The starting design, an 88-residue helical minibinder, sat with its first and third helices against the tRNA-binding domain of the phenylalanine--tRNA ligase beta subunit from Trichormus variabilis.

Target sequence: RTWANGVVVGRVLERQPHPNADKLSVCQVDVGATETLNIVCGAPNVRADIYVPVATVGAYLPNIDLKIKPAKLRGVPSQGMICSLKELGLPSEVDGIYIFPQENLPLGSDVR

Starting binder sequence: DELLRRLSNELFYFIIENAPEPSEKDVRKVVEKISKEISLDVLENILYKVIKRAKKLAKRFGVDEKELERIKELLEKVIKEVKKEENQ

On the binder's helix 1, Phe12, Tyr13 and Glu17 lay along the target's strands and loop from Leu66 to Lys72. On helix 3, Arg60 paired with target Glu87, while Phe61 rested on target Leu73 and Met81. All structures and rankings were computed rather than measured, so each change in binding reflects a model's assessment of the predicted interface.

Variant 1 introduced N9V, A19S and F61W into the starting design. Asn9 had contacted target Lys67, loop residue Ala19 had grazed target Arg74, and Phe61 had covered target Leu73 and Met81. The variant ranked lower. Val9 shifted to target Lys69, Ser19 made no stable contact, and Trp61 added target Leu66, but binder Leu57 and Arg60 each lost a packing contact. The larger ring may have disturbed helix 3.

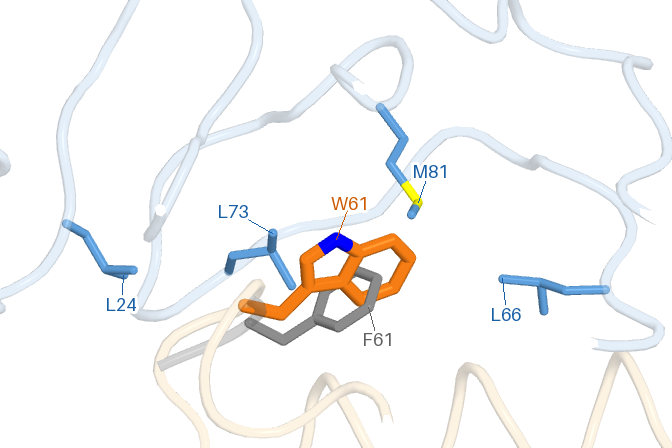
F61W is shown with target Leu66, Leu73 and Met81, with the old side chain gray, the new orange and the target blue. Only one of the repeated predictions is pictured each time, with dashes for its possible hydrogen bonds; a bond that most other predictions lack is treated as absent in the text.

Variant 2 carried R53Q and L57Y on helix 3, where Arg53 had hydrogen-bonded to the backbone of target Asp65 and Leu57 had touched target Ile64 and Glu87. Its rank was essentially unchanged. Gln53 only brushed the target, whereas Tyr57 kept both partners and bonded to the backbone of target Ile64, perhaps offsetting the loss.

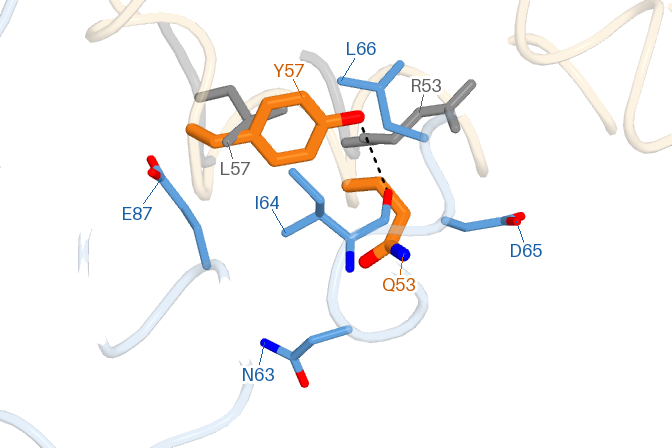
L57Y and R53Q are shown with target Ile64, Asp65 and Glu87.

Variant 3 combined Y13D and R53W. Tyr13 had lain across target Leu66, Lys69 and Ala71 and made two hydrogen bonds to the target backbone, while Arg53 had engaged target Asp65. It ranked far lower, and no reliable bound arrangement emerged. Replacing an aromatic ring with a short carboxylate probably removed central packing, although Trp53 may also have interfered.

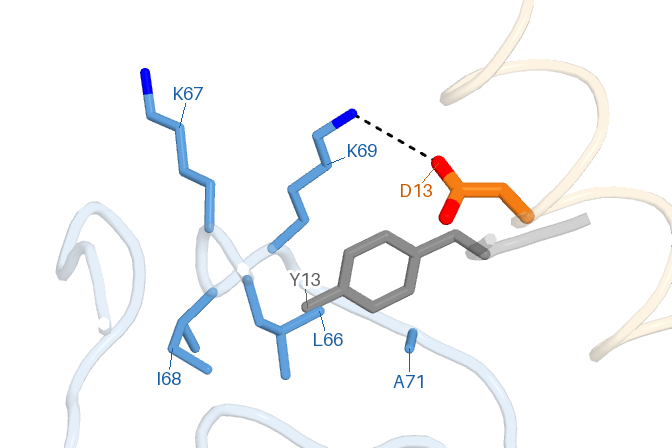
Y13D is shown with target residues Leu66 to Lys69 and Ala71.

In variant 4, N9T altered a contact with target Lys67, and D64E changed a binder loop residue with no lasting partner. This pair ranked level with the starting design. Thr9 skimmed target Lys67 and Lys69 and Glu64 stayed free, suggesting that little depended on either position at this stage.

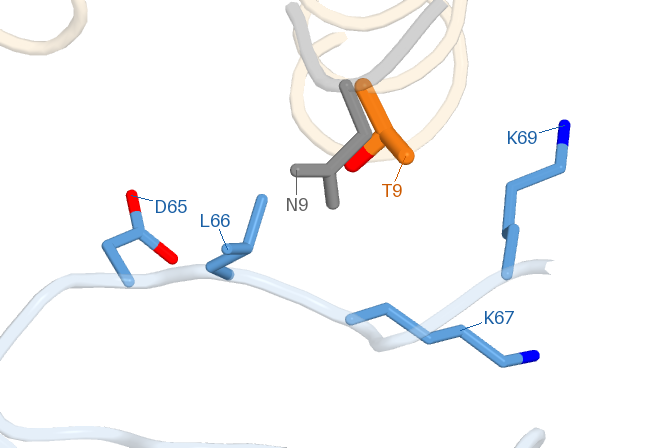
N9T is shown with target Lys67 and Lys69.

Variant 5 made the substitutions E17M and G62P. Glu17 had touched target Ala71 and bonded to the backbone of target Lys72, and the backbone of loop residue Gly62 had bonded to target Arg74. The result ranked much lower, and the binder could not be placed with confidence. Methionine lacks glutamate's hydrogen-bonding ability and proline restricts the backbone, so either could have been responsible.

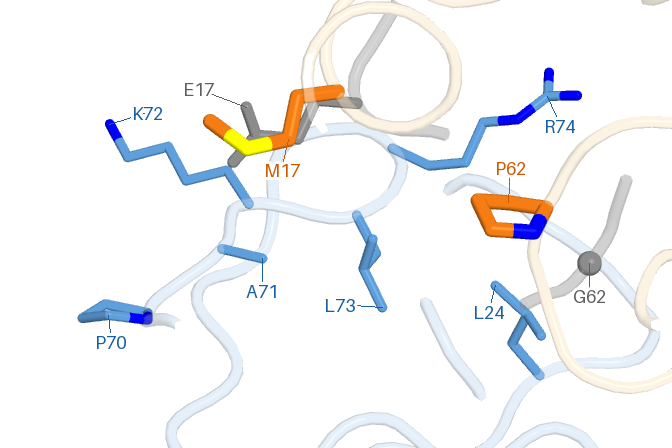
E17M and G62P are shown with target Ala71, Lys72 and Arg74.

Variant 6 applied Y13W and R53L to the tyrosine spanning target Leu66, Lys69 and Ala71 and the arginine beside target Asp65. It ranked higher and became the current lead. Trp13 kept that packing and the bond to the backbone of target Lys67, lost the other backbone bond, and reached target Ile68. Leu53 settled against target Ile64, and binder Glu17 gained a salt bridge to target Lys69. Broader nonpolar coverage was the likely benefit, though neither substitution was tested alone.

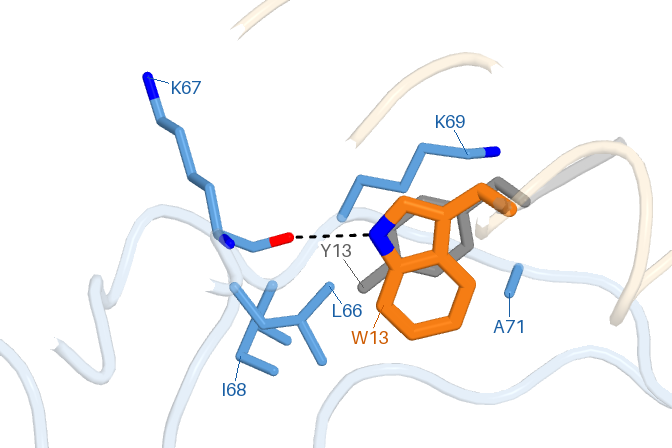
Y13W is shown with target Leu66, Ile68, Lys69 and Ala71.

Variant 7 added F12M and E17M to this lead, in which Phe12 lay against target Leu66 and Glu17 engaged target Lys69, Ala71 and Lys72. It ranked far lower. Both methionines preserved the packing, but the salt bridge and hydrogen bond at position 17 disappeared. As E17M had now accompanied two large drops, those polar contacts probably mattered.

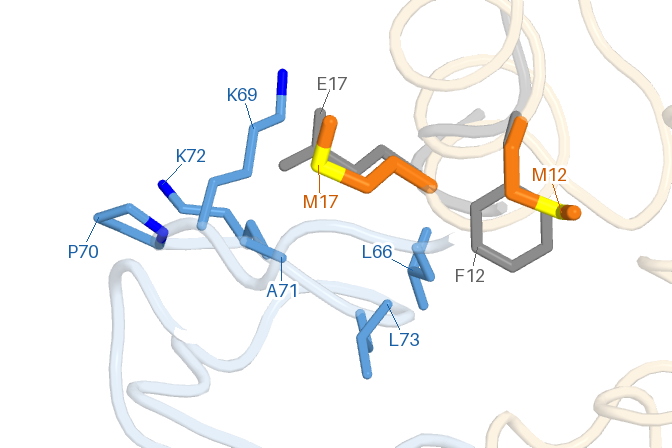
E17M and F12M are shown with target Leu66, Lys69, Ala71 and Lys72.

F12W and G62E, in variant 8, changed the ring on target Leu66 and the glycine bonded to target Arg74. The combination ranked lower. Trp12 retained its partner, and Glu62 added contacts along target Ala21 to Leu24, but binder Glu67 lost its salt bridge to target Arg74. The extra contacts may have come at the cost of a loop shape suited to glycine.

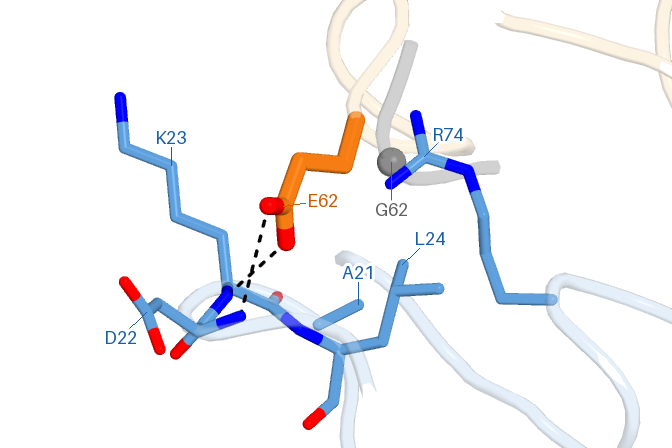
G62E is shown with target residues Ala21 to Leu24 and Arg74.

Variant 9 placed S8R, K56F and E86I on helices 1, 3 and 4, all at positions without a persistent target contact. The ranking hardly moved, and they were not kept. Arg8 formed a salt bridge with target Asp65, Phe56 met target Ile64, and Ile86 remained unengaged. Contacts lost by binder Arg5 and Arg60 may have cancelled the gains.

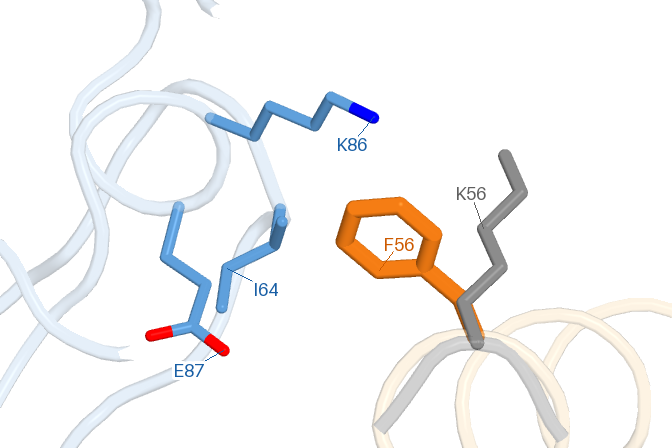
K56F is shown with target Ile64, Lys86 and Glu87.

Variant 10 paired S8R with R60K. Ser8 had been free, whereas Arg60 had contacted target Gly42, Ala43, Ile82, Glu87 and Ile97. This variant ranked higher, and both substitutions were carried forward. Arg8 again paired with target Asp65. Lys60 kept the bonds to the target backbone at Gly42 and Ile82 and the salt bridge to target Glu87, and both it and binder Phe61 now touched target Met81. The slimmer lysine may have fitted better, although its effect was not separated from that of Arg8.

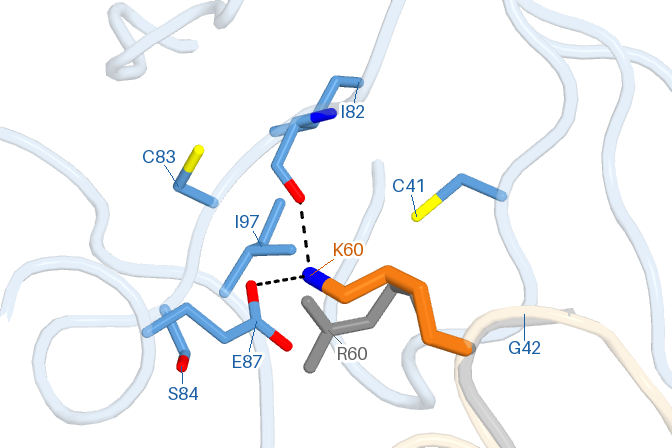
R60K is shown with target Gly42, Ile82, Glu87 and Ile97.

Variant 11 introduced Y48E and K59E on helix 3. Tyr48 had no regular partner, while Lys59 had touched target Pro44 and paired with target Asp95. It ranked about even with the current lead, which was retained. Glu48 stayed free and Glu59 kept only the proline contact, suggesting that the salt bridge was dispensable.

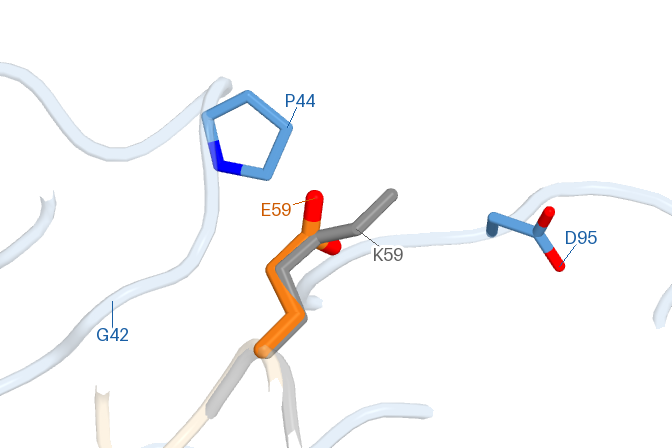
K59E is shown with target Pro44 and Asp95.

In variant 12, E17N and F61N replaced the glutamate engaging target Lys69, Ala71 and Lys72 and the ring covering target Leu73 and Met81. The design ranked lower. Asn17 held only the bond to the backbone of target Lys72, and Asn61 touched only target Leu73. The loss of a charge pair and of nonpolar coverage could each have contributed.

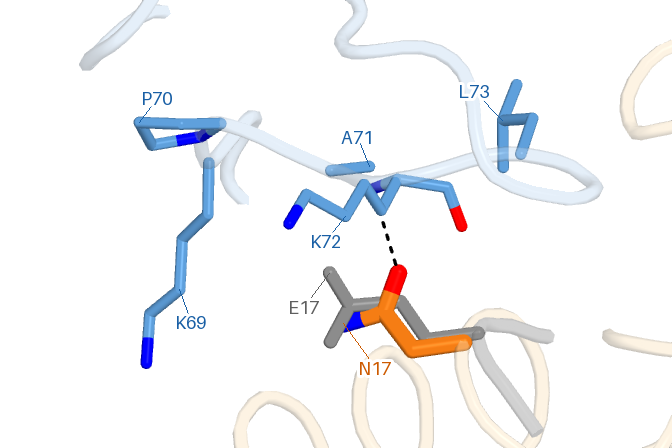
E17N is shown with target Lys69, Ala71 and Lys72.

Variant 13 brought F12P and E17D to helix 1, altering the contact with target Leu66 and the salt bridge to target Lys69. It ranked much lower and yielded no trustworthy placement on the target. Proline probably disrupted the helix, and the shorter acid may have added to the cost.

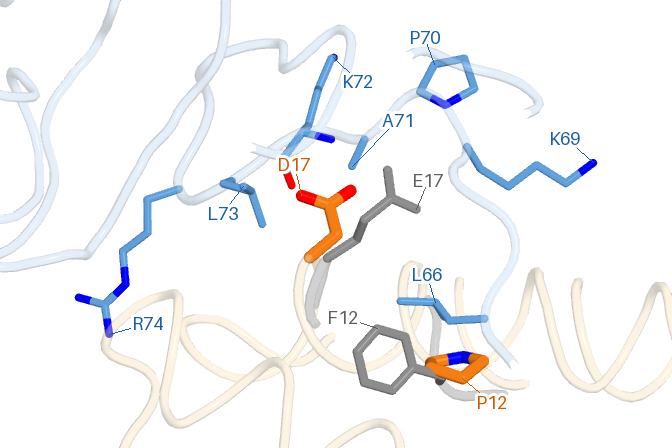
E17D and F12P are shown with target Leu66, Lys69 and Lys72.

Variant 14 combined E17D with G62E, at positions that had engaged target Lys69, Ala71, Lys72 and Arg74. It ranked far below the current lead. Asp17 retained only the bond to the backbone of target Lys72, while Glu62 reached target Ala21, Lys23 and Leu24. The drop exceeded that of variant 8, which shared G62E, hinting that aspartate was too short despite its matching charge, although the designs differed elsewhere too.

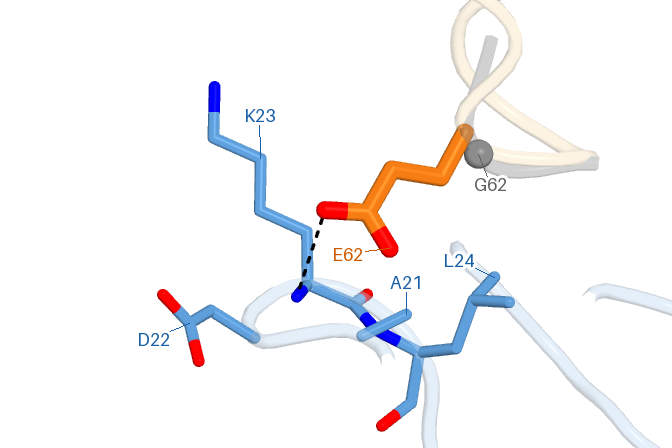
G62E is shown with target residues Ala21 to Leu24.

Variant 15 joined N9T to the reversions L53R and K60R. Asn9 had bonded to the target backbone at Asp65 and Lys67, Leu53 had touched target Ile64, and Lys60 had lain against target Met81 while pairing with target Glu87. The set ranked lower. Thr9 lost the bond to target Asp65, which gained a salt bridge with binder Arg53 but lost one with binder Arg5. Arg60 kept its charge pair but exchanged target Met81 and Ile82 for target Ala43 and Gly96. This was consistent with a preference for Leu53 or Lys60, without isolating either.

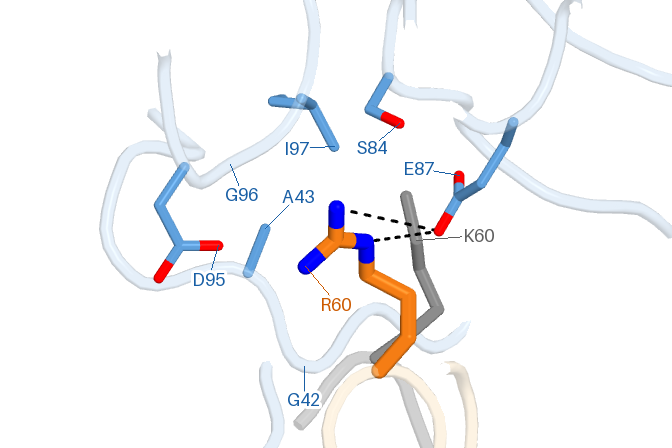
K60R is shown with target Gly42, Ala43, Glu87 and Gly96.

Variant 16 comprised R5Q and E10D on helix 1 and V63L in a loop. Arg5 had touched target Tyr60 and paired with target Asp65, Glu10 had been unengaged, and Val63 had grazed target Arg74. It ranked higher and became the current lead. Gln5 hydrogen-bonded to both of the arginine's partners, Asp10 formed a salt bridge with target Lys69, and Leu63 stayed marginal. The new polar contacts plausibly outweighed those lost by binder Asn9 and Leu57, but no single substitution could be credited.

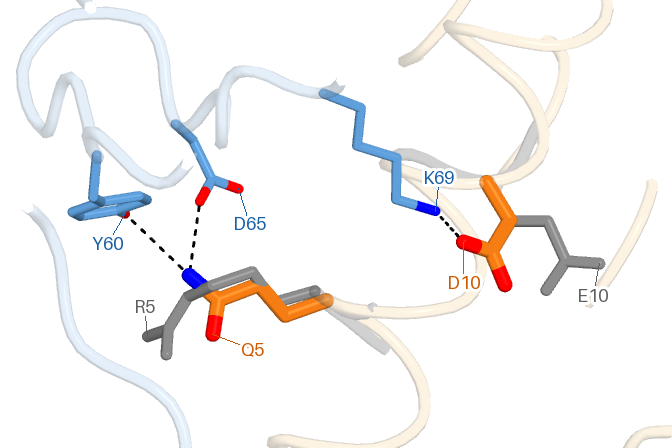
R5Q and E10D are shown with target Tyr60, Asp65 and Lys69.

Variant 16 was the best design overall, carrying R5Q, S8R, E10D, Y13W, R53L, R60K and V63L. It ranked far higher than the starting design, and its interface was predicted with confidence.

Final binder sequence: DELLQRLRNDLFWFIIENAPEPSEKDVRKVVEKISKEISLDVLENILYKVIKLAKKLAKKFGLDEKELERIKELLEKVIKEVKKEENQ

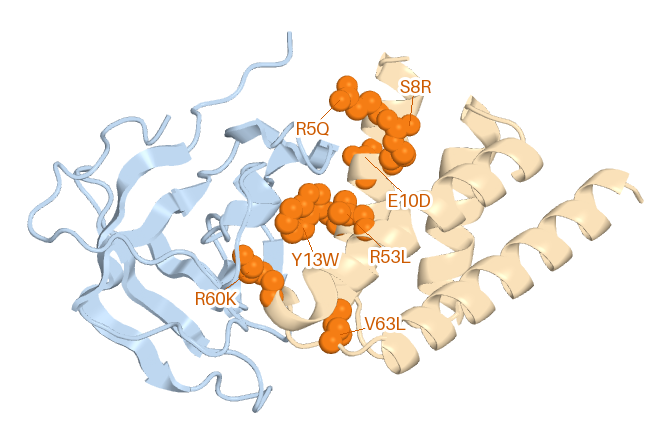
The final complex is shown with the target pale blue, the binder pale orange and the side chains that differ from the start as orange spheres.

Taken together, the predictions favored a nonpolar center with polar contacts around it. Binder Phe12 and Trp13 covered target Leu66, with the tryptophan extending to target Ile68 and Ala71. Leu53 met target Ile64 and Leu66, and Phe61 covered target Leu73 and Met81. Around these, the preferred binder had glutamate at position 17 to reach the backbone of target Lys72, lysine at 60 to pair with target Glu87, and glycine at 62 beside target Arg74. Binder Gln5, Arg8, Asn9 and Asp10 supplied hydrogen bonds and complementary charges to target Tyr60, Asp65, Lys67 and Lys69.

The predictions disfavored variants that shortened or neutralized binder Glu17, replaced Phe12, Phe61 or Gly62, or put a small acid at position 13, although each of these changes came with others. Additional contacts did not by themselves raise the ranking, and the favored designs gained theirs while keeping the aromatic center and the main polar anchors in place.